Engineer: The target is an excisionase family DNA binding domain-containing protein from Oscillospiraceae.

Target sequence: MAKAEALYNKIFQNYPDVVGVPELMRMLSVGRQAAYQLVRSGEIRSFKVGRNIKIPKLNIIEFLISARGGNACETDHGQPPD

Starting minibinder: SREVAREIMRLWRRAYEEYKRNGPREMRRIVRMARRRAERAGRAFRIMARLARIFERNPELFGRVMAVVFDQ

Structure prediction before any mutation:
């Protein structure tokens, strides 16, 4: 089931569906270097429009819920949906 | 390893219960313990360490995320 969708409607409601690096820094309370590393590493998927990095809010939320570890979480961002 | 992942999840569940009862102060301490455990475990736990650092700084975000993870 879509735990990411449930969370999408509960957090970051005052942010648009696609954000830039300054918004990512504020949303996660991280510095610029850390925000760039999250994007560059692919831990949070993004795309570019010209020079500007654009980050879907859903991808930020999927990153946050990837912390579930040993709980048999119903989130399906794992292997099966390839 | 699976044992390390289990320990970290136990700490996160404990932090979440503390957050619900007593607010963010003790929750942050426990999340910091989880971060340190993940950092000592090496590259396989890099994502968990980074999430823990984010959650240390964002107690309300931690609570909302963990409500979805643990209560749903």
């Amino acid at each position: 089931m879509a735990k990411a969708e449930a969370l999408y409607n509960k957090i970051f409601q005052n942010y648009p569906d696609v954000v830039g690096v300054p918004e990512l820094m504020r949303m996660l309370s991280v510095g610029r270097q850390a925000a760039y590393q999250l994007v560059r590493s692919g831990e949070i998927r993004s795309f570019k429009v010209g020079r500007n990095i654009k980050i879907p809010k859903l991808n930020i939320i999927e990153f946050l819920i990837s912390a579930r570890g040993g709980n048999a979480c119903e989130t399906d961002h794992g292997q099966p949906p390839d | 390893s699976r044992e390390v992942a289990r320990e970290i999840m136990r700490l996160w569940r404990r932090a979440y219960e503390e957050y619900k009862r007593n607010g963010p102060r003790e929750m942050r301490r426990i999340v910091r313990m989880a971060r340190r455990r993940a950092e000592r475990a090496g590259r396989a736990f890099r994502i968990m360490a980074r999430l823990a650092r984010i959650f240390e700084r964002n107690p309300e975000l931690f609570g909302r995320v963990m409500a979805v993870v643990f209560d749903q």

Analyst: All structures and outcomes here are computed rather than measured, with each effect drawn from comparing how predicted interfaces score.

Engineer: What happens with I47L and V65A in the binder?

Analyst: Predicted affinity decreases sharply. Originally, I47 in helix 3 rests against target E43, and V65 in helix 4 meets target L7, L64 and I65. The variant has no reliable placement. Alanine may leave that hydrophobic patch underfilled, but the two mutations cannot be separated.

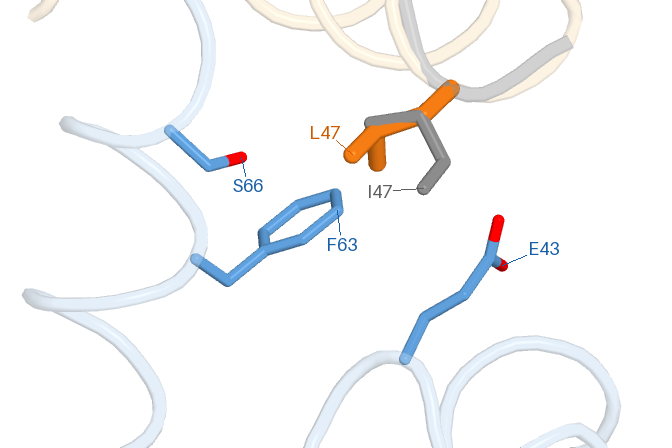
I47L is overlaid on the earlier pose near target E43, F63 and S66, with the old side chain gray, the new one orange and target residues blue. The close-ups each come from a single predicted structure, whose polar contacts are dashed; some don't hold up in repeat predictions, and the text doesn't count them.

Engineer: What about R64D in the binder's helix 4?

Analyst: It is strongly disfavored by the calculation. Arginine hydrogen-bonds to the backbone of target K10 and lies against I11, whereas aspartate yields no dependable pose. A short, negatively charged side chain may sit poorly near backbone carbonyls and hydrophobic groups.

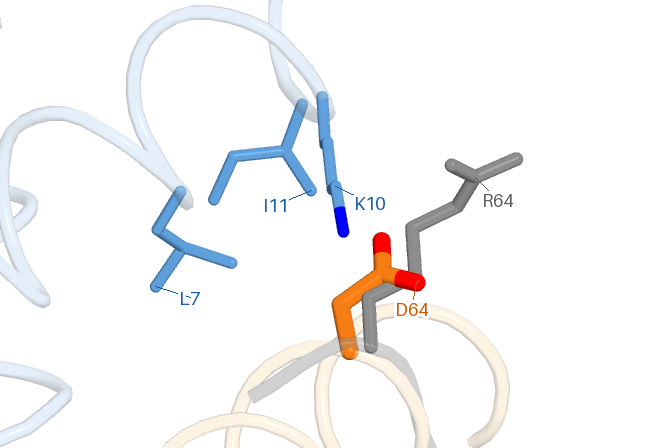
R64D is overlaid on the earlier pose beside target L7, K10 and I11.

Engineer: And F55V in helix 3?

Analyst: That is expected to hurt badly. The binder's phenylalanine contacts target L64, and with valine the docking becomes uncertain. Valine is still hydrophobic, so the problem may be its shorter reach or weaker preference for helices.

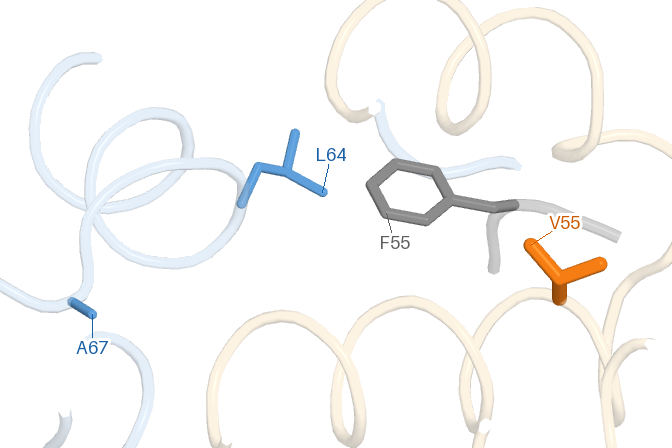
F55V is shown with target L64 and A67.

Engineer: How does N58L fare?

Analyst: It is predicted to diminish binding greatly. From the loop between binder helices 3 and 4, N58 hydrogen-bonds to target S29 and the backbone of L28. Leucine's side chain can form neither bond, which may be why no convincing complex emerges, though an altered loop shape could also matter.

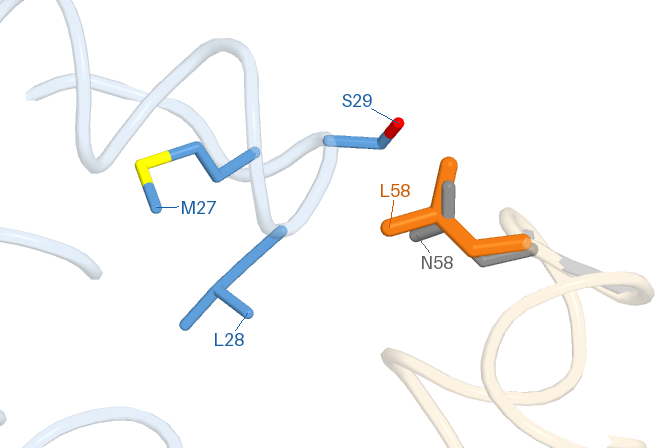
N58L is placed on the earlier pose near target M27, L28 and S29.

Engineer: Suppose the binder takes R50W and V69Q.

Analyst: That design is far inferior by the score, so the start remains the baseline. R50 in helix 3 forms a salt bridge with target E43. V69 in helix 4 touches target R68 and hydrogen-bonds through its own backbone to target K3. The new contacts are unresolved, but losing either the positive charge or the hydrophobic side chain could be costly.

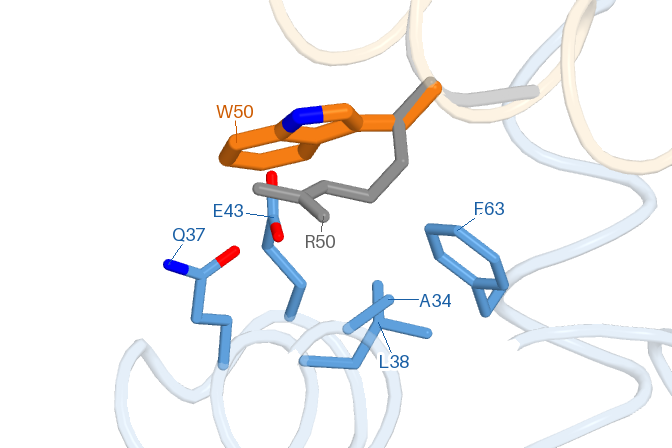
R50W is overlaid on the earlier pose among target Q37, L38, E43 and F63.

Engineer: What do M48Q and R64A do together?

Analyst: Predicted affinity increases greatly, and this becomes the baseline. Binder position 48, in helix 3, goes from grazing target A67 and G69 to grazing S66 and G69. A64 gives up the bond to target K10 and only brushes L7 and I11. Binder F55 and L61 also lose contact with target L64 and F12, respectively. These changes don't explain the gain, and neither mutation can be credited alone.

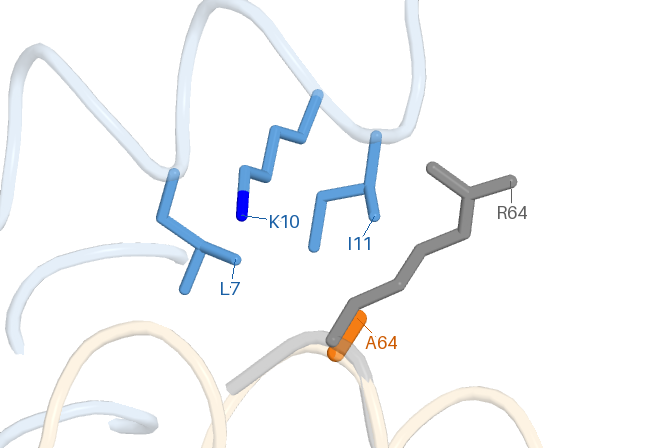
R64A appears beside target L7, K10 and I11.

Engineer: From that baseline, what about I47F and V69W?

Analyst: The calculation strongly disfavors them. Binder F47 keeps the contact with target E43 and adds F63 and A67. W69 keeps target R68, adds A67 and hydrogen-bonds to the L64 backbone. However, the pose shifts, and binder W12 loses its packing and hydrogen bond with target A67. The larger rings may gain their contacts by displacing the binder.

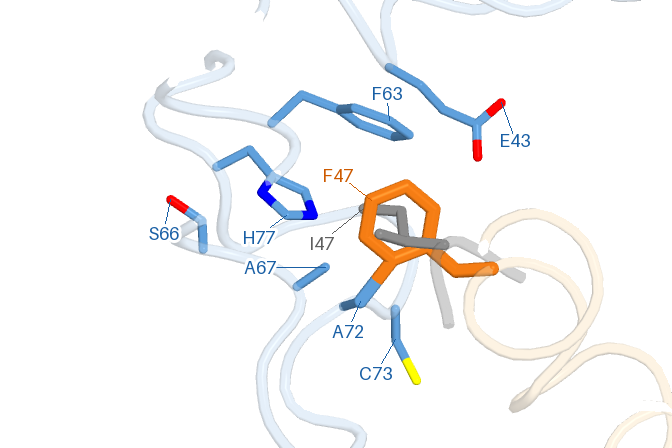
I47F is shown with target residues including E43, F63 and A67.

Engineer: And N58E with V69M?

Analyst: They are expected to hurt substantially. In the baseline, binder N58 bonds to target L28 and S29, and V69 leans on target R68. The variant cannot be positioned with confidence. Glutamate's side chain cannot donate hydrogen bonds as asparagine's does, a possible cause, though methionine may contribute.

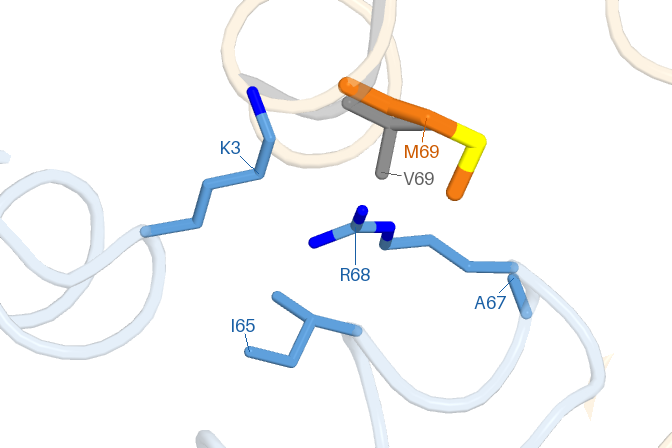
V69M is overlaid on the earlier pose near target K3, I65, A67 and R68.

Engineer: How about W12F and Q48E?

Analyst: Predicted affinity decreases. In binder helix 1, F12 still sits against target A67 but lacks the ring NH that lets tryptophan bond to its backbone. E48 skims target G70 and N71 instead of S66 and G69, and binder F55 regains target L64. The missing hydrogen bond is a plausible cause, although the added charge could matter too.

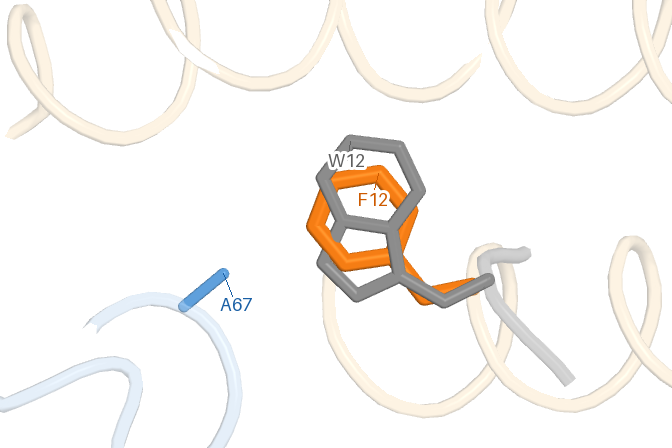
W12F is shown next to target A67.

Engineer: What comes of N58Y and V65N?

Analyst: The pair is predicted to diminish binding severely, and no trustworthy pose results. Tyrosine replaces the small amide that bonds to target L28 and S29, while asparagine puts a polar group where valine meets target L64. Either could be a mismatch.

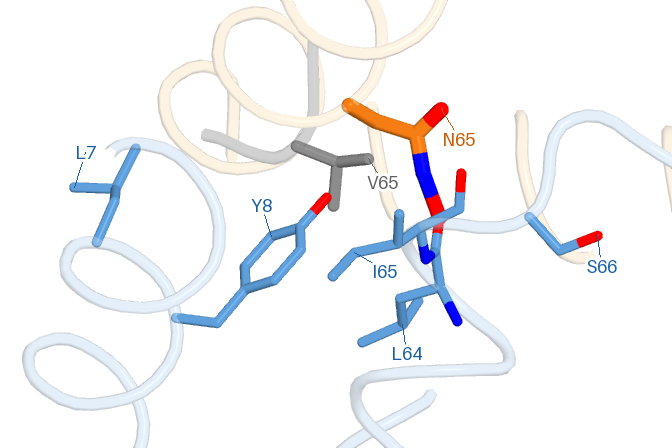
V65N appears with target L7, Y8, L64, I65 and S66.

Engineer: And N58T with M66L?

Analyst: By the score, that is far inferior. Binder M66, in helix 4, only grazes target A67, and the variant's placement is unclear. Threonine is polar but may not reproduce asparagine's geometry at target L28 and S29. An effect of leucine cannot be excluded.

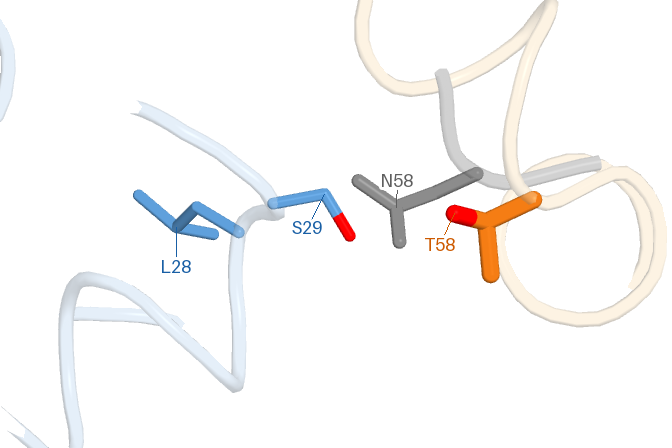
N58T is shown beside target L28 and S29.

Engineer: What does L61F do alone?

Analyst: Predicted affinity decreases steeply. L61, early in binder helix 4, nestles against target L64, while phenylalanine gives no settled arrangement. Both are hydrophobic, which suggests that the rigid ring is the wrong size or shape for this spot.

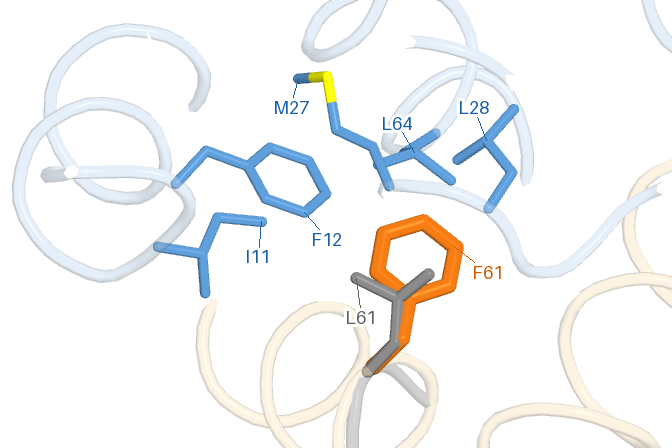
L61F is placed on the earlier pose among target I11, F12, M27, L28 and L64.

Engineer: What if N58E is paired with V68F?

Analyst: That is heavily disfavored by the calculation, and the binder adopts a different pose. Position 58 trades its bonds with target L28 and S29 for a salt bridge to K10. Position 68, in helix 4, leaves target K3 and L7 for L58 and E62. The new contacts apparently fail to compensate for the original fit.

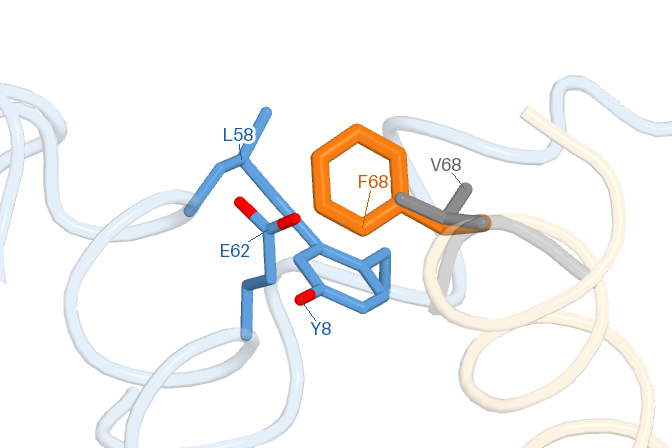
V68F is shown near target Y8, L58 and E62, with the old binder laid onto the new pose.

Engineer: How do M9R and I47S fare?

Analyst: They are predicted to boost binding, and both join the baseline. In helix 1, R9 only brushes target R68, where methionine was packed. S47 replaces a nonpolar contact with a hydrogen bond to target E43, plausibly a better match for a carboxylate. Binder Q48 gains a bond to the target S66 backbone, F55 and V69 pick up target L64 and I65, respectively, and N58 loses its bond to target S29. Neither mutation's share is isolated.

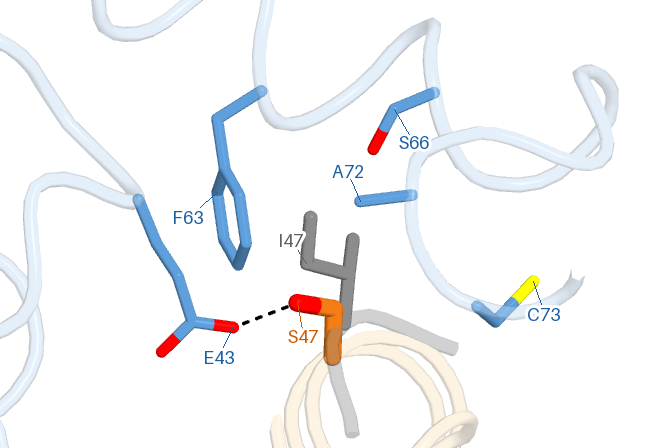
I47S appears with target E43, F63, S66, A72 and C73.

Engineer: What about Q48G and R50P?

Analyst: They are expected to hurt. Binder G48 loses the bond to target S66 and has no persistent contact. P50 loses the salt bridge and merely skims target L38, E43 and F63. Glycine and proline also tend to destabilize helices, so helix 3 itself may suffer.

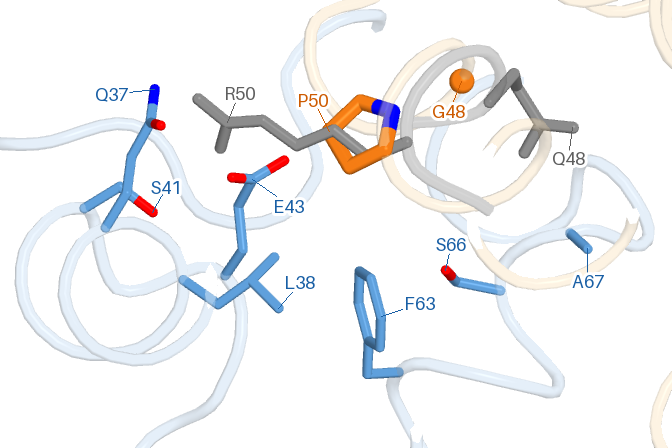
R50P and Q48G are shown with target residues including L38, E43, F63 and S66.

Engineer: And V69I?

Analyst: The calculation favors it, so it is carried forward. Binder V69 contacts target I65 and R68, with a backbone hydrogen bond to K3, whereas I69 lies against target A67 and R68. Binder F55 loses target L64. One extra carbon may fit this end of the target helix better while preserving valine's branched shape.

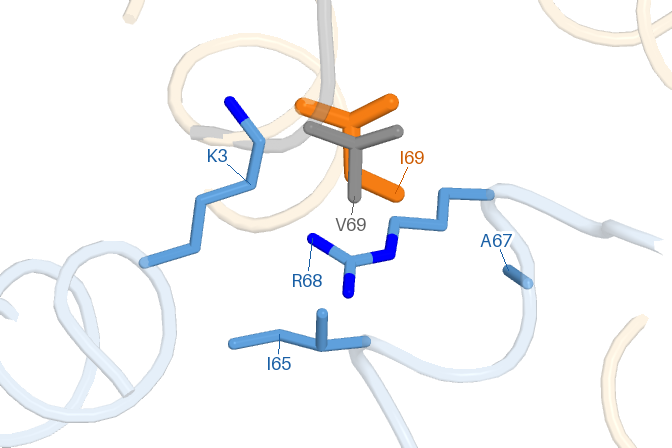
V69I is shown with target K3, I65, A67 and R68.

Engineer: Which design ranks highest overall?

Analyst: The one carrying M9R, I47S, M48Q, R64A and V69I. It is far superior to the start by the score, and its interface is confidently predicted.

Its sequence: SREVAREIRRLWRRAYEEYKRNGPREMRRIVRMARRRAERAGRAFRSQARLARIFERNPELFGAVMAVIFDQ

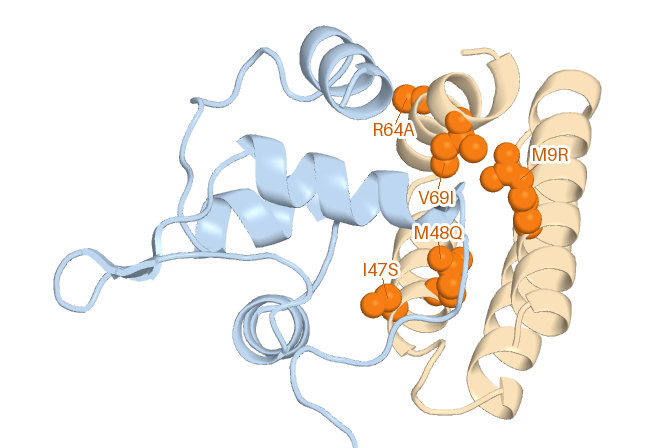
The final complex has the target in pale blue and the binder in pale orange, with side chains that differ from the start as orange spheres.

Engineer: What does this target want from a binder?

Analyst: The predictions favor a closely fitted hydrophobic center. Binder L51, I54 and F55 cover target L28, V30, F63, L64 and A67, while binder L61, V65, V68 and I69 supply aliphatic side chains against target K3, L7, L64, A67 and R68.

Around that center, they favor polar partners: binder R46, R50 and S47 for target E43, and binder R43 for target E74. Hydrogen-bond donors at binder W12, Q48 and R57 meet the target backbone at A67, S66 and S29, respectively. Asparagine is worth keeping at binder position 58, since every design replacing it scores far lower, although it is not among the final design's main contacts.

In the binder, the predictions argue against aspartate at 64, valine at 55 and phenylalanine at 61. More tentatively, because the mutations come in pairs, they disfavor aromatic rings at 47, 50, 68 and 69, a smaller or polar residue at 65, and glycine or proline within helix 3.